# Mutating a minibinder against a Pseudomonas helix-turn-helix protein

The target is a helix-turn-helix protein from Pseudomonas.

Target sequence: MGCFIPIGVRLREQREGLGMNQTDFASAAGVSRKTLFGYETGERSPDAAALAAWGKLGLDILYVVTGEPIASPLAAGVAAVSGRQPHIDVARLERICGMLEEVALKARKRWPAQKLATISAEVYNALIEDRDFDESRVDRILKLVVNR

Starting binder: SFAEGIEAFLLAMRRFLRRYPNGSKRYRRRRARRNYRQLLRRMRRSGVYTRRNVRIARIFYELVLLLIQ

Here is the predicted structure of the unmutated complex.
Amino acid sequence: MGCFIPIGVRLREQREGLGMNQTDFASAAGVSRKTLFGYETGERSPDAAALAAWGKLGLDILYVVTGEPIASPLAAGVAAVSGRQPHIDVARLERICGMLEEVALKARKRWPAQKLATISAEVYNALIEDRDFDESRVDRILKLVVNR
Amino acid sequence: SFAEGIEAFLLAMRRFLRRYPNGSKRYRRRRARRNYRQLLRRMRRSGVYTRRNVRIARIFYELVLLLIQ
Repeated sequence: MGCFIPIGVRLREQREGLGMNQTDFASAAGVSRKTLFGYETGERSPDAAALAAWGKLGLDILYVVTGEPIASPLAAGVAAVSGRQPHIDVARLERICGMLEEVALKARKRWPAQKLATISAEVYNALIEDRDFDESRVDRILKLVVNR
Repeated sequence: SFAEGIEAFLLAMRRFLRRYPNGSKRYRRRRARRNYRQLLRRMRRSGVYTRRNVRIARIFYELVLLLIQ
């Protein structure tokens, strides 16, 4: 889980993912390179102003702070366009839950409802975020998992 | 694409598990880990190695491990 990786390591990962060196990244947040080095080594925690500035560049603030990723960009984009909360396709989620429950039962595992719900939601979010995951491909993937 | 990679990984694992149903748990789990590392390498080469995509790949890998009793 991402929360066991130090915050400074996650910050460096995000910087490198943005393709920025320490000098440019520090400048973007208005901090010295020495200060950024202290953040990335874990000597100091990044302050909120620095994280906000980097967030404007595309840094995943929630991931850096908590180890948990921000919710699906597709869901956020749909909400922004429509001006509404994201819509959940209940039928698709129900199908995913049922298939994952079947996998657990075939493996002689009883998942608590919270675990089943969490895994189902993660699969659902992945499937709505990626245009390559059309309905037929989703179906094939789930059948590959279920029909061992 | 990323979706194609997931599908290929799952298909390869299904074929392997059907071919060697009586293989040891340790051997089958080691093969799953090897195939998962290959998936991650292909993701790096094809430019889809993001934290989100790795998390999703990890979920499917753990589902495969669950099926290897």

Every structure and binding outcome described here is computed, not measured.

## Variant 1: L66M

Q: Binder Leu66, in helix 3, touches target Ala107, Lys109 and Trp111. What does methionine do here?

A: Predicted binding is about the same, so the starting design remains the running best. Met66 meets target Val103, Ala104, Ala107 and Trp111, apparently an even exchange of hydrophobic contacts.

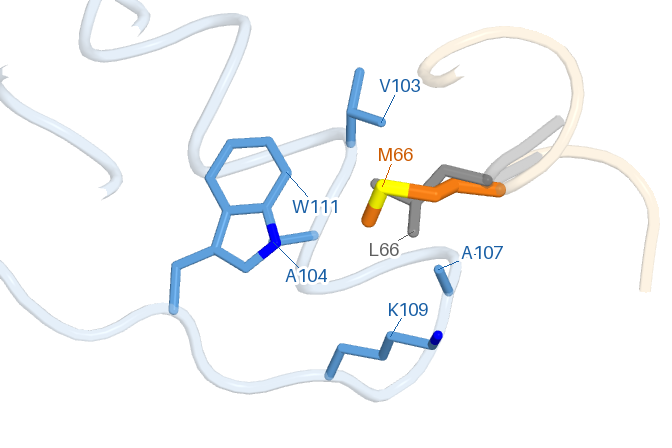
L66M near target Val103, Ala107 and Trp111, with the old side chain gray, the new orange and target residues blue. Throughout, dashed lines are the polar contacts of just the one model drawn; some don't hold up in repeat predictions, and the text doesn't count them.

## Variant 2: L66Q

Q: What if the same leucine becomes polar glutamine?

A: The prediction hardly changes, and Leu66 stays. The variant's placement is uncertain, but leucine seems inessential here.

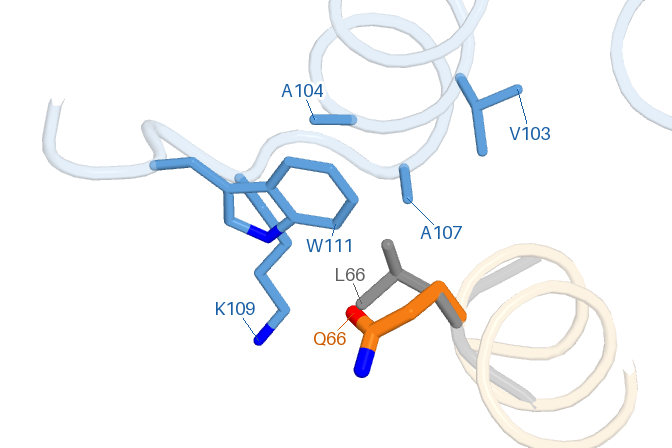
L66Q overlaid on the earlier pose, near target Ala107, Lys109 and Trp111.

## Variant 3: E7R

Q: Binder Glu7, in helix 1, forms salt bridges with target Arg137 and Arg140 and touches Ile141. What follows from reversing its charge?

A: The variant is predicted to bind more weakly and is dropped. Its position is unreliable, but losing the acid beside those arginines is a plausible cost.

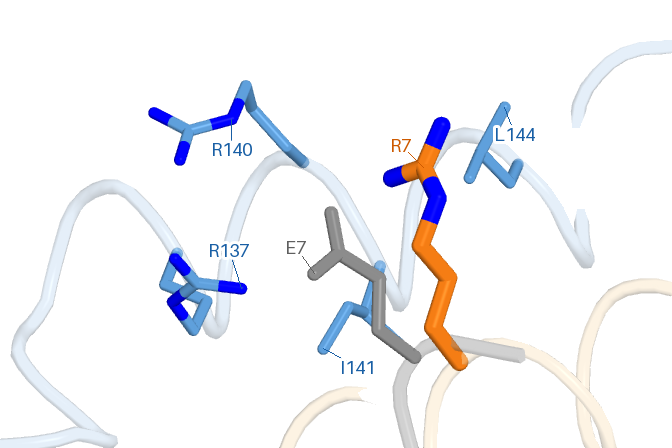
E7R with target Arg137, Arg140, Ile141 and Leu144.

## Variant 4: R51L

Q: Binder Arg51, in helix 3, has no consistent target partner. How does leucine compare?

A: The two are level in the prediction, and Arg51 stays. The variant cannot be placed reliably, though it probably had little contact to lose.

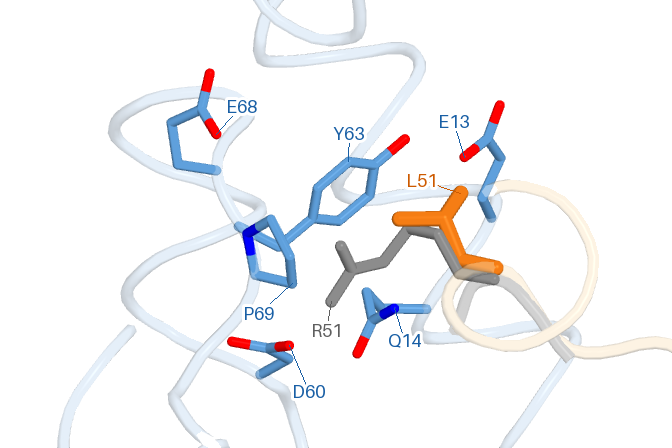
R51L overlaid on the earlier pose, near target Glu13, Asp60 and Tyr63.

## Variant 5: I56V

Q: Binder Ile56, in helix 3, rests against target Ala126. What does the smaller valine do?

A: Expected affinity is essentially unchanged, so Ile56 remains. The binder shifts, but Val56 still reaches Ala126, suggesting that either branched side chain serves.

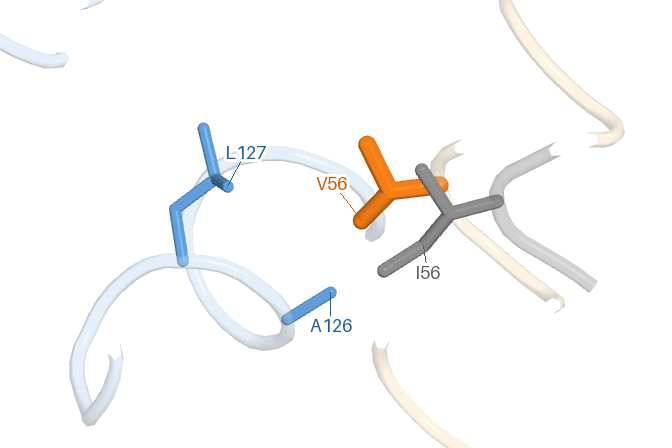
I56V beside target Ala126 and Leu127.

## Variant 6: R18K, L63Q, L67F

Q: Binder Arg18, in helix 1, hydrogen-bonds to the backbone of target Arg148. In helix 3, Leu63 touches target Leu100, Trp111 and Val145, while Leu67 touches Val103 and Arg148, with a backbone hydrogen bond to the latter. How does the combination fare?

A: It ties in the prediction and is set aside. In a shifted pose, Lys18 has no lasting partner, Gln63 meets target Val103 and Val145, and Phe67 lies against Arg148. Gains and losses may cancel.

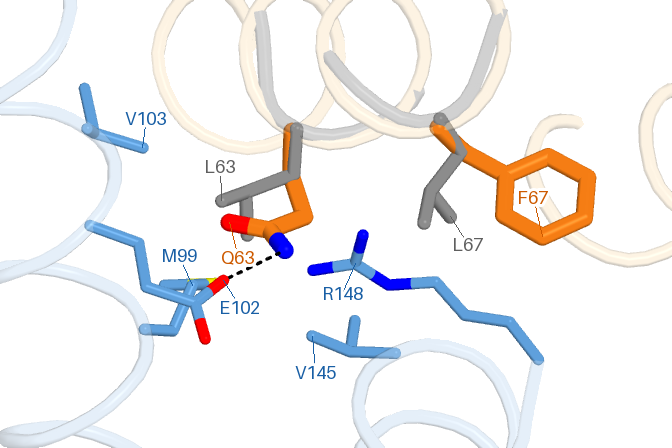
L63Q and L67F near target Val103, Val145 and Arg148, with the old binder overlaid on the new pose.

## Variant 7: A3V, I59V, L63Q

Q: Binder Ala3, in helix 1, contacts target Asp132, Phe133 and Arg137. In helix 3, Ile59 touches target Glu122, and Leu63 meets Leu100, Trp111 and Val145. What happens when all three change?

A: The modelled interaction gets weaker, and none is kept. With no dependable pose, the contacts cannot explain the loss, and no single mutation can be blamed.

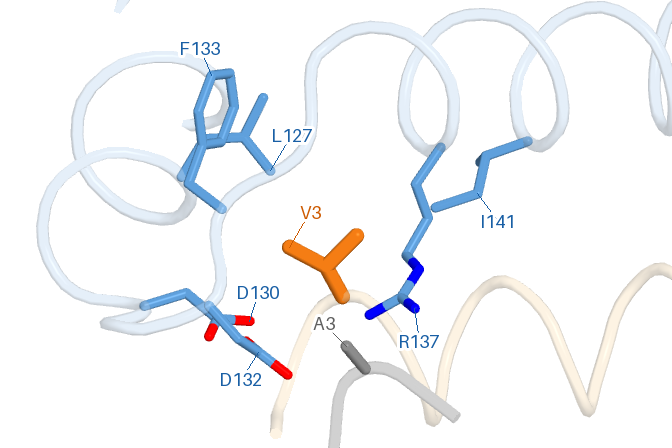
A3V near target Asp132, Phe133 and Arg137.

## Variant 8: A3F, L67I, Q69D

Q: Binder Ala3 sits against target Asp132, Phe133 and Arg137, Leu67 against Val103 and Arg148, and the terminal Gln69 only grazes Ala107. What do these mutations do together?

A: The variant comes out ahead in the prediction and becomes the running best. The binder repositions, and Phe3 adds target Ile141 to alanine's contacts. Ile67 meets target Val103, Ala107 and Val145, and both Ile67 and Asp69 form backbone hydrogen bonds with Lys109. Binder Glu7 loses its salt bridge to target Arg137. Better hydrophobic packing may outweigh that loss, but this variant cannot apportion credit.

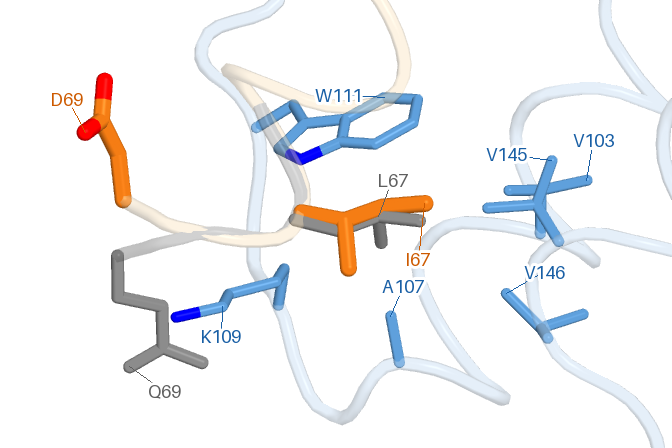
L67I and Q69D near target Val103, Lys109 and Val145, with the old binder overlaid on the new pose.

## Variant 9: R52Y

Q: Binder Arg52, in helix 3, now forms a salt bridge with target Asp130 and hydrogen-bonds to the Glu129 backbone. What is the effect of tyrosine?

A: The mutation is expected to reduce affinity, so Arg52 stays. The pose is doubtful, but an uncharged ring probably suits this acidic patch less well.

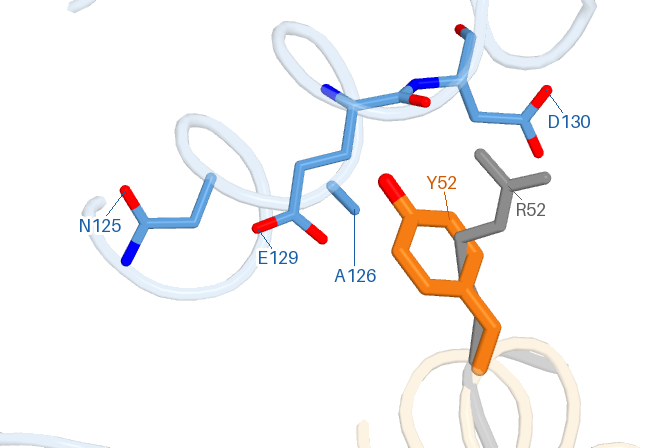
R52Y overlaid on the earlier pose, near target Glu129 and Asp130.

## Variant 10: E7F

Q: In the running best, binder Glu7 leans on target Leu144. How does phenylalanine compare?

A: It comes out behind in the prediction and is discarded, with no trustworthy placement. Like arginine, it adds bulk and removes negative charge, and either could be responsible.

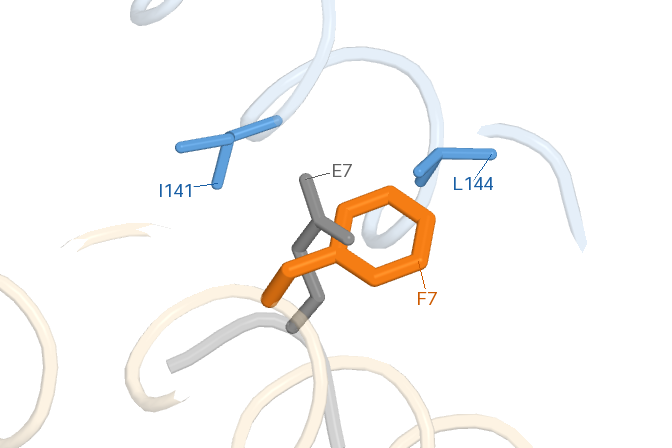
E7F beside target Ile141 and Leu144.

## Variant 11: L66M

Q: Binder Leu66 now touches target Trp111, Lys115 and Ile119. What does methionine do in this setting?

A: It is predicted to stabilize the complex and joins the running best. Met66 keeps those neighbors and adds a backbone hydrogen bond with Trp111, although binder Arg52 loses its salt bridge. Flexible methionine may fit the shifted site better, which would explain why it made no difference earlier.

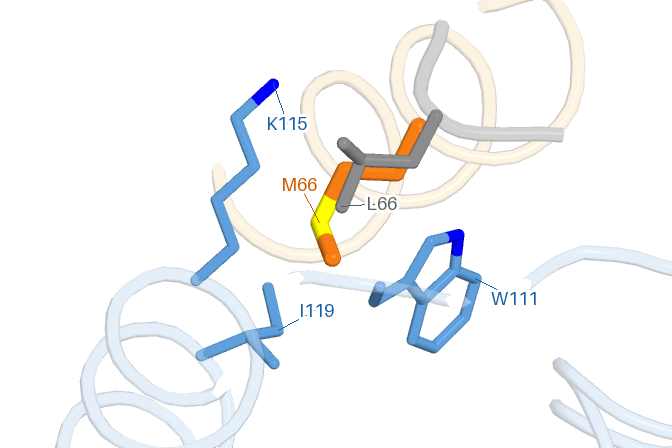
L66M with target Trp111, Lys115 and Ile119.

## Variant 12: I6R, R52L, F60H

Q: Binder Ile6, in helix 1, brushes target Ile141, and Arg52 touches Glu129 and hydrogen-bonds to its backbone. Phe60, in helix 3, nestles against target Phe133, Ile141 and Leu142. What results from replacing all three?

A: Predicted binding is far weaker, and the variant is dropped. No pose is convincing. Polar groups facing a hydrophobic patch and leucine facing an acidic one could each contribute.

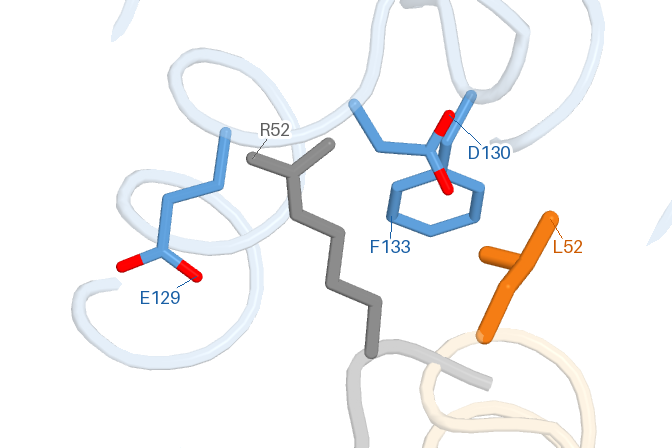
R52L overlaid on the earlier pose, near target Glu129, Asp130 and Phe133.

## Variant 13: F3A

Q: Binder Phe3 contacts target Asp132, Phe133, Arg137 and Ile141. What happens if it alone reverts to alanine?

A: The reversion is predicted to destabilize the complex greatly, so Phe3 stays. Ala3 cannot reach Ile141, the binder shifts, and its Arg14 loses hydrogen bonds to the backbone of target Leu144 and Asn147. Binder Glu7 regains its salt bridge with target Arg137, without rescuing the result. The ring likely anchors helix 1.

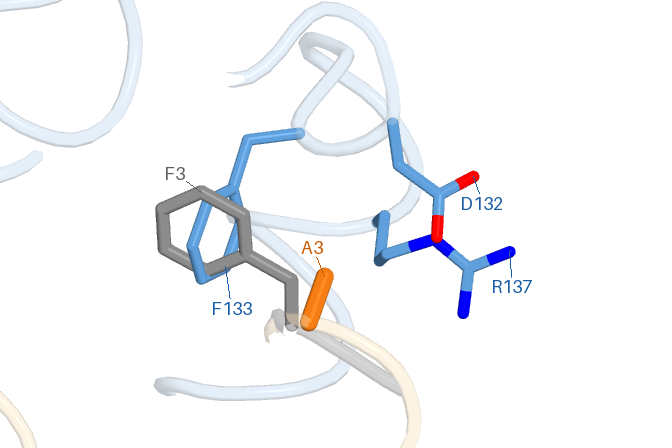
F3A near target Asp132, Phe133 and Arg137, with the old binder overlaid on the new pose.

## Variant 14: L10A

Q: Binder Leu10, in helix 1, presses against target Val145. What does trimming it to alanine do?

A: The modelled interaction gets much stronger, making this the running best. Ala10 touches target Leu144, while binder Glu7, Leu17 and Phe60 gain contacts with target Ile141, Arg148 and Val138, respectively. Binder Arg14 loses its hydrogen bonds to the target backbone. A smaller side chain may let the helices settle more snugly.

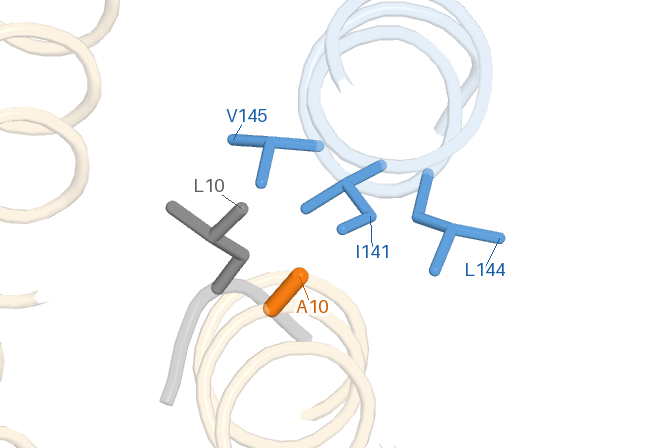
L10A with target Ile141, Leu144 and Val145.

## Variant 15: L17A

Q: Binder Leu17, further along helix 1, lies against target Arg148. How does alanine fare here?

A: It is predicted to bind more weakly, and Leu17 is retained. Ala17 scarcely reaches Arg148, and binder Arg14 loses contact with it too. Leucine probably supports the arginine's long hydrocarbon stem.

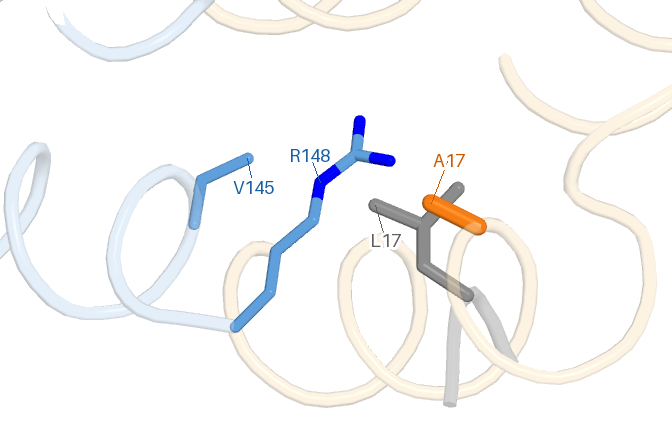
L17A near target Val145 and Arg148.

## Variant 16: Y36F

Q: Binder Tyr36, in helix 2, makes no persistent target contact. What does removing its hydroxyl do?

A: The prediction shows no real difference, and Tyr36 stays. Phe36 also lacks a steady partner, which likely explains the tie.

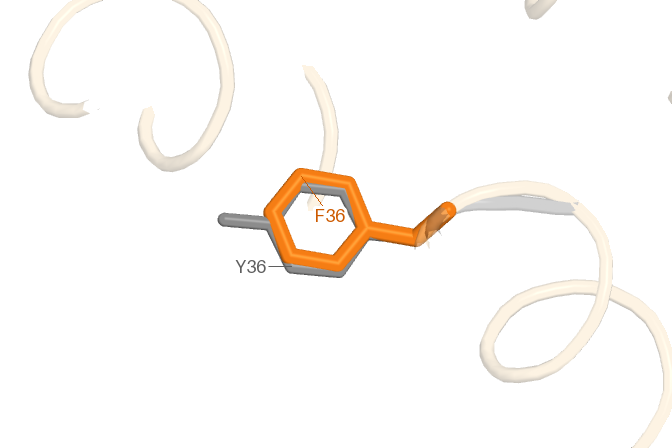
Y36F with the old binder overlaid on the new pose and no target residue close enough to draw.

## What the target wants from a binder

The best design overall is variant 14, carrying A3F, L10A, L66M, L67I and Q69D. It comes out far ahead of the start in the prediction, with a confidently modelled interface.

Final binder: SFFEGIEAFALAMRRFLRRYPNGSKRYRRRRARRNYRQLLRRMRRSGVYTRRNVRIARIFYELVLMIID

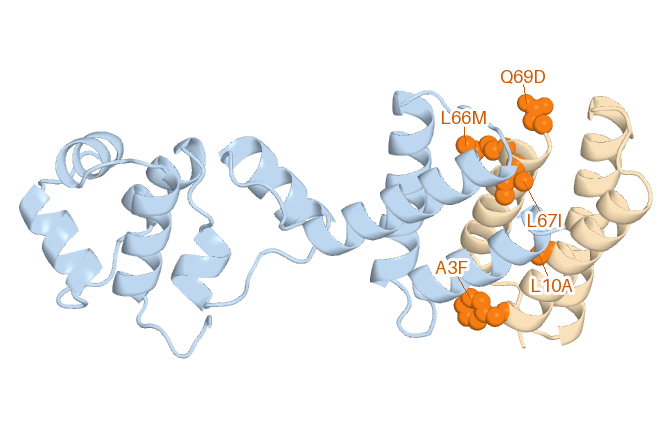
The final complex, with the target pale blue, the binder pale orange and mutated side chains as orange spheres.

The predictions favor a largely hydrophobic face on binder helices 1 and 3. In helix 1, they favor a large aromatic ring at position 3 against target Phe133 and Arg137, a small residue at 10 against Leu144, and leucine at 17 against Arg148.

In helix 3, methionine is favored at 66, beside target Trp111, Lys115 and Ile119. Binder Phe60, Leu63 and Ile67 cover the hydrophobic surface around target Leu142, and Asp69 makes a backbone hydrogen bond with Lys109, though these positions changed only alongside others. Binder Arg52 and Arg55 offer positive charge to target Asp130 and Glu129.

The predictions argue against shrinking binder positions 3 or 17 to alanine, restoring leucine at 10, replacing Glu7 with arginine or phenylalanine, or putting tyrosine at 52. More tentatively, they discourage polar side chains at 6 and 60, which face the hydrophobic patch around target Ile141.